# Variants of a minibinder against guanylate kinase

Target, guanylate kinase from Gammaproteobacteria: MPENLHKLFVISSPSGGGKTSLINKVFEDSRSTNFEKSISDTSRQKRQGDLEGKDYYFLSEKDFKEKIKKEEYVEYATVFGNFYGTSKNEIKTKYNNSNLVLELDWQGAYAVKKLFDDAKLIFLVPPSLDDLKQRLIKRNLDSSESIENRLSEAKKEISKSEMYDFLVLNDDFDRAFEDLSQILFKGISSKDFNSRVSKDLIERLVE

Starting minibinder, 71 residues: MKLNDNYKGELFLDMEDGKPTEAESVVFELEDGKVVDQTSVEEKNVDGMTVEEVKEKFKQSFEEFRKYLNQ

The predicted pose of the binder on its target:
């Protein structure tokens, strides 16, 4: 079997805003010239300000369902009448031509790993329980009554961290970016990566 | 924003220096007025937008959810 010359990365994080900004910085770096982001399909209508092929590939509901029947998705979900999914063709096409970065939750990461066993799974870990709580509180404009459920979901996601190849401490933006750079640009193996995330930290976050 | 008796939508913003950087729309499922589940619908970078511009961008999303949930 021919070896794949490129690498497939899945980056997951609990809600907290650091994932998108870090990934944007990756794609602003000159070392990212042979990297691409995976673009999801959606059946929701395109809105003002949406960019076809950058935010999503916008499909009709009918076309999305046809792709489901043909088993063309690695993962998909229905969210209040609209489909969202990661196509197999998006991965295979881009993975042949570039290193590929996917932004998925733990369920999507698991689905990708099942189909692409050489995928590298990266989880961004918040530096403390207080930081996690403050990020969730800070993000809530209208009320804090839903914070406990947001925290419970985040703890659930963090409890899945053992399935990941790399744990990156998302404390200081520049330090987190340097850790990602070792994984993405320098190709460090999980065995050689000196993670700043301790087992004790994971245990404290999920308590 | 109440969508019906069983769901509410909320917009979450990350802020830096008084300006939004990321926005996330979440729909919460309610039982007897208490949140029992949540679904993150979309999360987007919104650098360069005001809070009001972000709210307007997501307004259509919540109206679509309301229509879907009440059909």
């Amino acid at each position: 079997m021919p070896e794949n010359l490129h690498k497939l990365f899945v980056i997951s994080s609990p809600s907290g805003g650091g994932k998108t900004s870090l990934i944007n910085k990756v794609f602003e770096d000159s070392r990212s010239t042979n990297f691409e982001k995976s673009i999801s399909d959606t059946s929701r209508q395109k809105r003002q300000g949406d960019l076809e092929g950058k935010d999503y590939y916008f499909l009709s509901e009918k076309d999305f369902k046809e792709k489901i029947k043909k088993e063309e998705y690695v993962e998909y979900a229905t969210v209040f009448g609209n489909f969202y999914g990661t196509s197999k063709n998006e991965i295979k096409t881009k993975y042949n031509n570039s290193n590929l970065v996917l932004e998925l939750d733990w369920q999507g990461a698991y689905a990708v790993k099942k189909l692409f066993d050489d995928a590298k799974l990266i989880f961004l870990v918040p530096p403390s329980l207080d930081d996690l709580k403050q990020r969730l509180i800070k993000r809530n404009l209208d009320s804090s009554e839903s914070i406990e459920n947001r925290l419970s979901e985040a703890k659930k996601e963090i409890s899945k961290s053992e399935m990941y190849d790399f744990l990156v401490l998302n404390d200081d933006f520049d330090r987190a970016f340097e850790d990602l750079s070792q994984i993405l640009f320098k190709g460090i193996s999980s065995k050689d990566f000196n993670s700043r995330v301790s087992k004790d930290l994971i245990e404290r976050l999920v308590e | 924003m109440k969508l019906n008796d069983n769901y509410k939508g909320e917009l979450f913003l990350d802020m830096e220096d008084g300006k939004p950087t990321e926005a996330e729309s979440v729909v919460f499922e309610l039982e007897d007025g208490k949140v029992v589940d949540q679904t993150s619908v979309e999360e987007k970078n919104v650098d360069g937008m005001t809070v009001e511009e972000v709210k307007e961008k997501f307004k259509q999303s919540f109206e679509e959810f309301r229509k879907y949930l009440n059909q």

Three binder strands and a helix face the target. Strands 2 and 3 lie against target R139, the loop after it and the helix carrying R150. Strand 4 and the helix meet target R44, R47 and D50, along with a hydrophobic patch at V79 and F80.

Nothing here is measured in a lab: the structures are predicted, and each effect is called from the computed interface. Each round makes one edit to the parent sequence, the best design so far.

## The helix and strands around the target's loops

Round 1 makes Q60E in the binder helix, where Q60 rests against target R47. The variant, modelled in complex with the target, is seemingly no different as a binder. E60 only grazes R47 and forms no salt bridge, which may be why the added charge brings nothing.

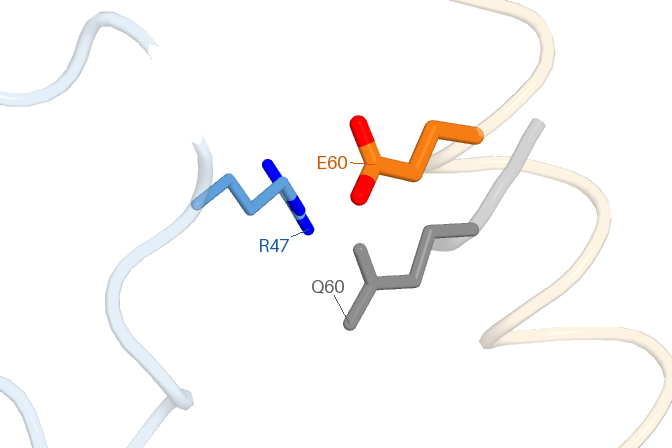
Q60E beside target R47, with the old side chain in gray, the new one in orange and target residues in blue. Throughout, dashed lines are the polar contacts of just the one model drawn; the text counts only contacts that most of the models share.

Round 2 makes L11F on strand 2, where the leucine lightly brushes target R139 and L141. Introducing it is predicted to keep affinity where it is. F11 makes the same marginal contacts, so the larger ring apparently finds little more to cover.

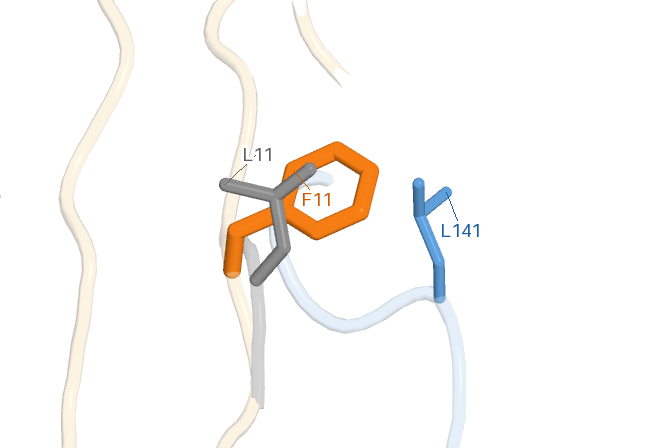
L11F beside target L141.

Round 3 makes L11K, replacing that same leucine near target R139 and L141. Assessed computationally, the binder underperforms the parent sequence. The variant cannot be placed reliably on the target, so contacts offer no explanation. Since phenylalanine is tolerated, the trouble may be lost hydrophobicity or a positive charge near R139.

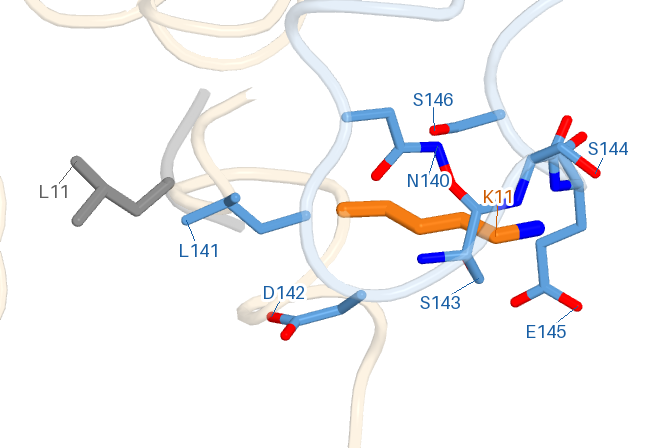
L11K laid onto the parent's pose, with target residues N140 through S146.

Round 4 makes K8R on strand 2, where the lysine forms a salt bridge with target E145. Modelling suggests that the binder retains its affinity. R8 gives up the bridge and only skims target S143 and S146, implying that this ion pair contributes little.

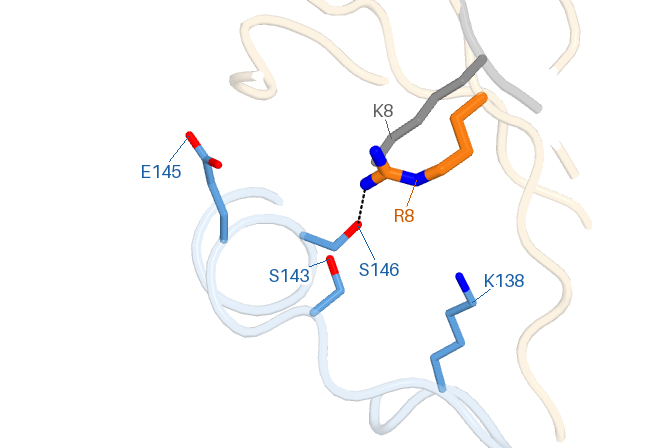
K8R with target K138, S143, E145 and S146.

Round 5 makes E43K on strand 4, where the glutamate has only faint contact with target R139. The edit is classed as neutral for predicted affinity. K43 sits near the like charge of target K19, and binder E24 loses its hydrogen bond to target S15. New contacts with target S21 and Y56 may offset this.

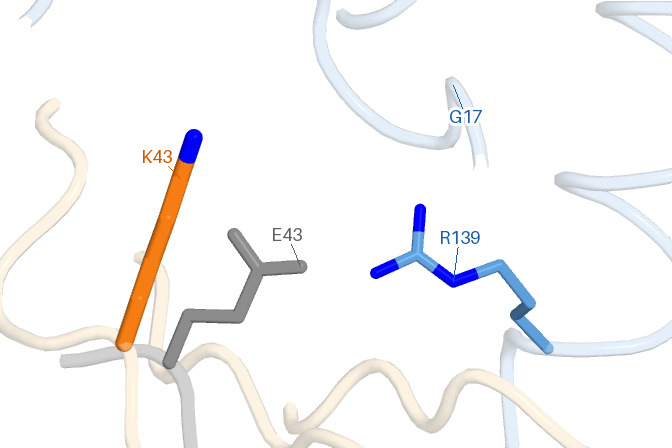
E43K with target G17 and R139.

Round 6 makes K57Y in the helix, where the lysine just reaches target G49. The computed verdict is a gain, and Y57 enters the parent sequence. The tyrosine hydrogen-bonds to target R44, R47 and D50 and lies against the latter two. A neutral ring with a hydroxyl probably suits this mixed-charge surface better than another cation. Farther away, binder L11 settles against target L141 and makes backbone hydrogen bonds to L141 and D142.

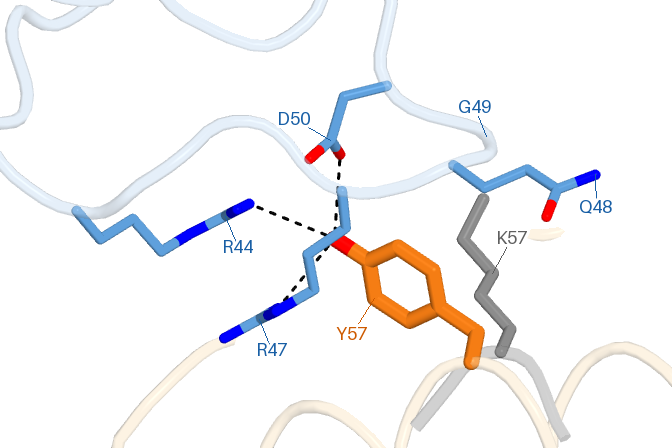
K57Y with target R44, R47, Q48, G49 and D50.

## Around target R150, D50, F80 and R139

Round 7 makes V26I on strand 3, where the valine leans on target R150. In the modelled complex, the variant seems to bind about as well as its parent. I26 keeps that contact, and its extra carbon appears to find no new partner.

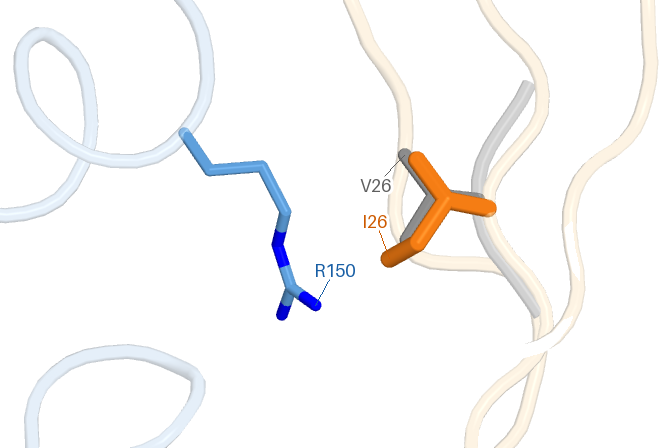
V26I beside target R150.

Round 8 makes K44R on strand 4, where the binder's lysine pairs with target D50 and D55. Introducing arginine is expected to leave affinity about the same. Both salt bridges persist, suggesting that either positive side chain can serve these aspartates.

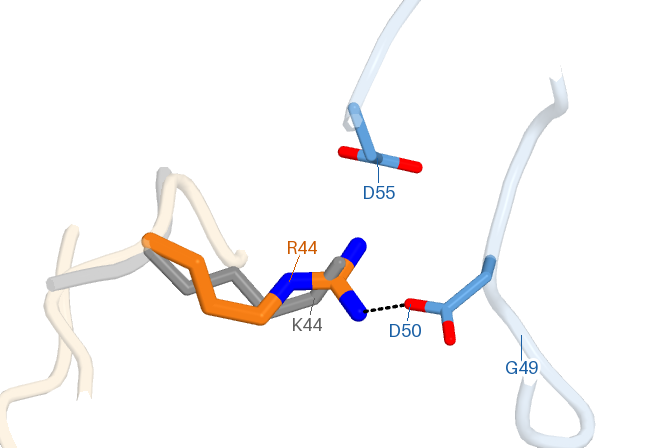
Binder K44R with target G49, D50 and D55.

Round 9 makes Y68F in the helix, where the tyrosine covers target F80 and G81. The binder is predicted to perform like the parent sequence. F68 covers the same residues, so the hydroxyl looks dispensable.

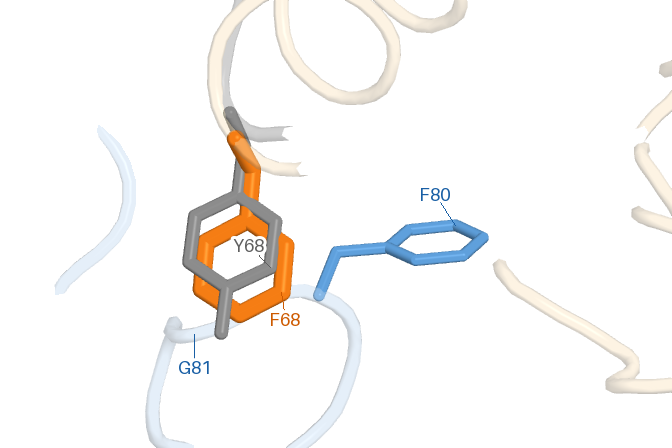
Y68F with target F80 and G81.

Round 10 makes F12I on strand 2, where the ring lies against target R139, N140 and R150. Modelling suggests that the binder loses affinity, so F12 stays. I12 still meets both arginines but misses N140, and neighbouring binder L11 loses its packing and hydrogen bonds at target L141 and D142. A broad aromatic face probably fits against the arginines and supports this loop better than a smaller, branched side chain.

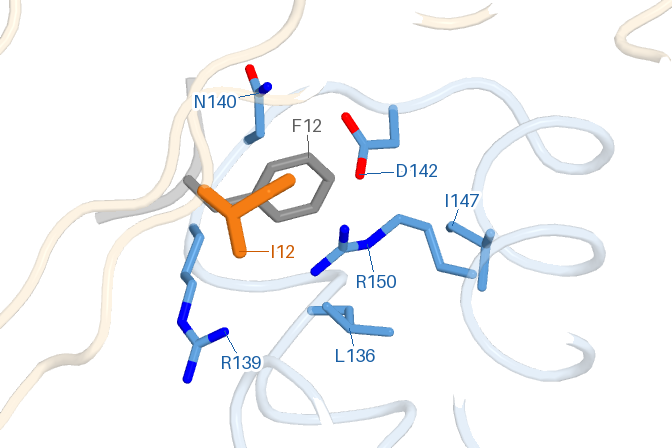
F12I with target L136, R139, N140, D142, I147 and R150.

Round 11 makes V41I on strand 4, where the valine touches target V79 and F80. The prediction classes it as affinity-neutral. I41 keeps F80 but not V79, so the patch seems to tolerate a slightly larger β-branched residue.

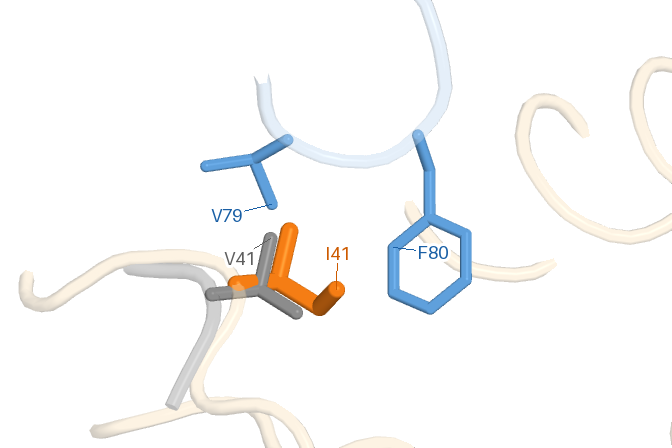
V41I with target V79 and F80.

Round 12 makes L13I on strand 2, where the leucine sits against target L141 and shares a backbone hydrogen bond with R139. The computed verdict is neutral. I13 hardly contacts R139, binder L11 loses its backbone bonds to the loop, and F12 leaves target N140. New contacts, including a salt bridge from binder E22 to target K19, may compensate. Those loop losses alone therefore seem insufficient to explain F12I.

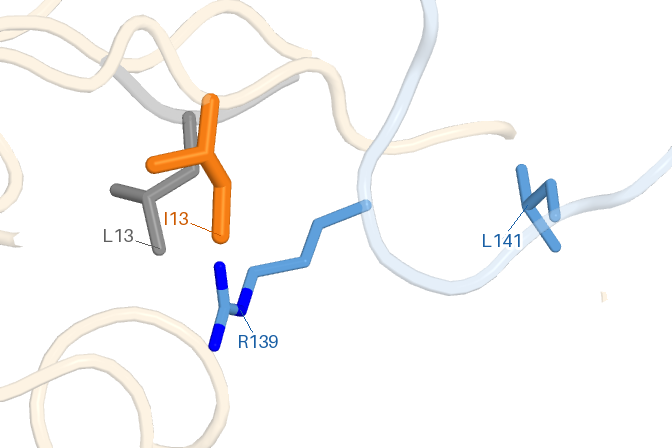
L13I with target R139 and L141.

## Target R44 and R47 and the neighbouring hydrophobic patch

Round 13 makes E42D on strand 4, where the glutamate forms salt bridges with target R44 and R47 and a hydrogen bond with Y84. Modelled with the target, the variant seems neither stronger nor weaker. The shorter D42 keeps both bridges but no longer reaches Y84, apparently at little cost.

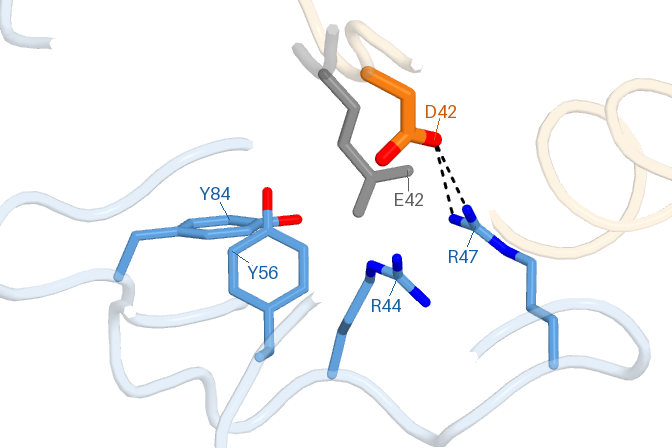
E42D with target R44, R47, Y56 and Y84.

Round 14 makes E42K, reversing the charge that faces target R44, R47 and Y84. Introducing it is predicted to preserve affinity. K42 loses both salt bridges and makes only a backbone hydrogen bond to target Y56. Contacts shift elsewhere, including new ones at target F80 and N149, but do not clearly explain this tolerance.

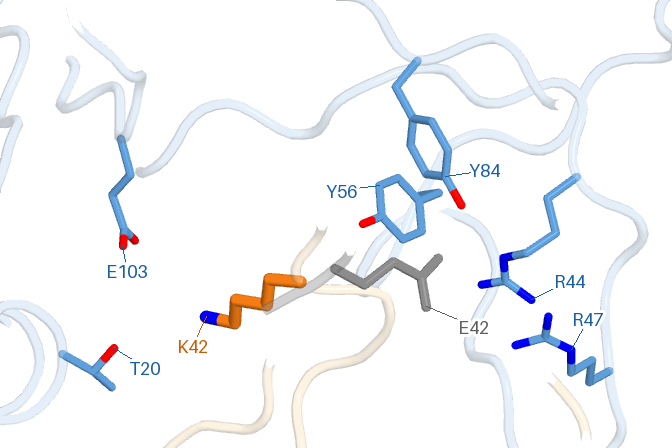
E42K with target T20, R44, R47, Y56, Y84 and E103.

Round 15 makes S61E in the helix, where the serine hydrogen-bonds to target R47. Assessed by prediction, the binder outperforms the parent sequence, and E61 is carried forward with Y57. The glutamate lies along R47 and forms a salt bridge with it. Reach and charge probably both help: unlike the glutamate tried at position 60, this one is placed to engage the arginine.

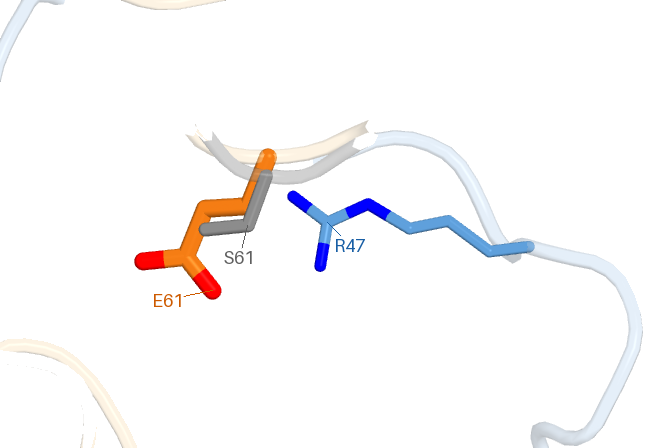
S61E beside target R47.

Round 16 makes V41L on strand 4, where the valine in the current parent rests on target V79. Modelling indicates a loss of affinity. L41 moves onto target F80, and adjacent binder E42 no longer sits against target R44 and Y84. Isoleucine also leaves V79 without penalty, though in an earlier parent, so leucine's shape is the likelier cause: it lacks the β-branching that suits a strand.

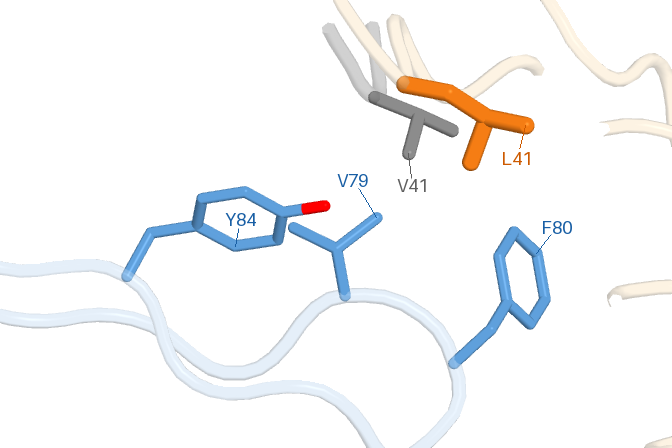
V41L with target V79, F80 and Y84.

Round 17 makes F65I in the helix, where the phenylalanine contacts target F80. The edit is predicted to be affinity-enhancing and is kept. I65 still meets F80, binder T39 and V41 regain contact with that ring, and binder E43 forms a salt bridge with target K19. The smaller side chain may let strand 4 close in around F80.

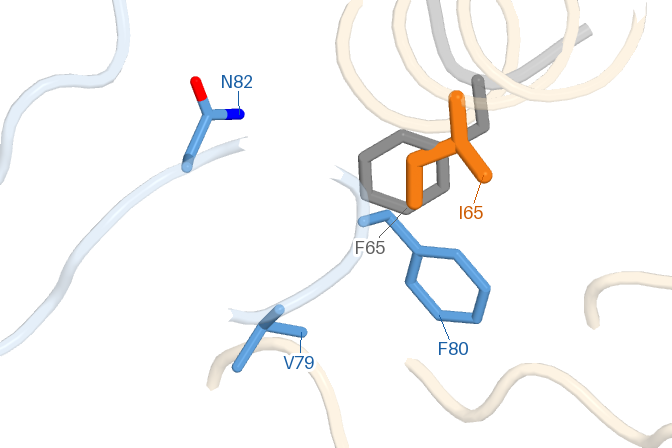
F65I with target V79, F80 and N82.

## The interface as a whole

The highest-ranked variant combines K57Y, S61E and F65I, and is predicted to be a far better binder than the start.

Its sequence: MKLNDNYKGELFLDMEDGKPTEAESVVFELEDGKVVDQTSVEEKNVDGMTVEEVKEYFKQEFEEIRKYLNQ

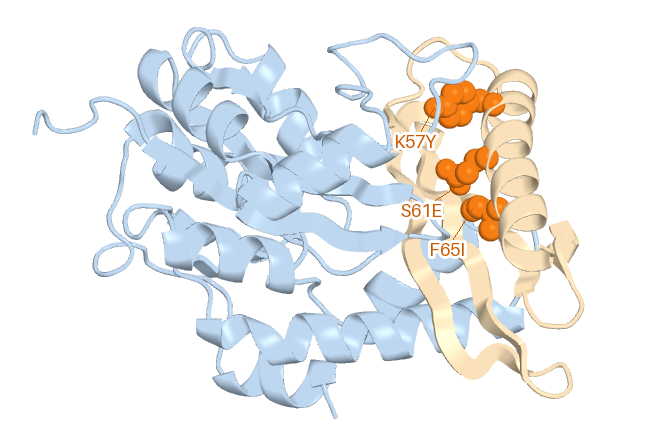
The whole complex, with the target in pale blue, the binder in pale orange and the side chains of Y57, E61 and I65 as orange spheres.

At target R44, R47 and D50, the predictions favor a binder helix with tyrosine at 57 and glutamate at 61, alongside the existing E64. Around target F80 they favor a close-fitting hydrophobic cluster: isoleucine over phenylalanine at binder position 65, valine or isoleucine at 41, and tyrosine or phenylalanine at 68. At target R139 and R150 they favor the aromatic ring of binder F12. Binder D14 and E24 supply salt bridges there, though neither is tested by an edit.

The edits to avoid are lysine at 11, isoleucine at 12 and leucine at 41. Charge changes at 42, 43 and 60 leave predicted affinity about the same, so the predictions favor a well-placed charge, as at 61, over simply adding acids near the target's arginines.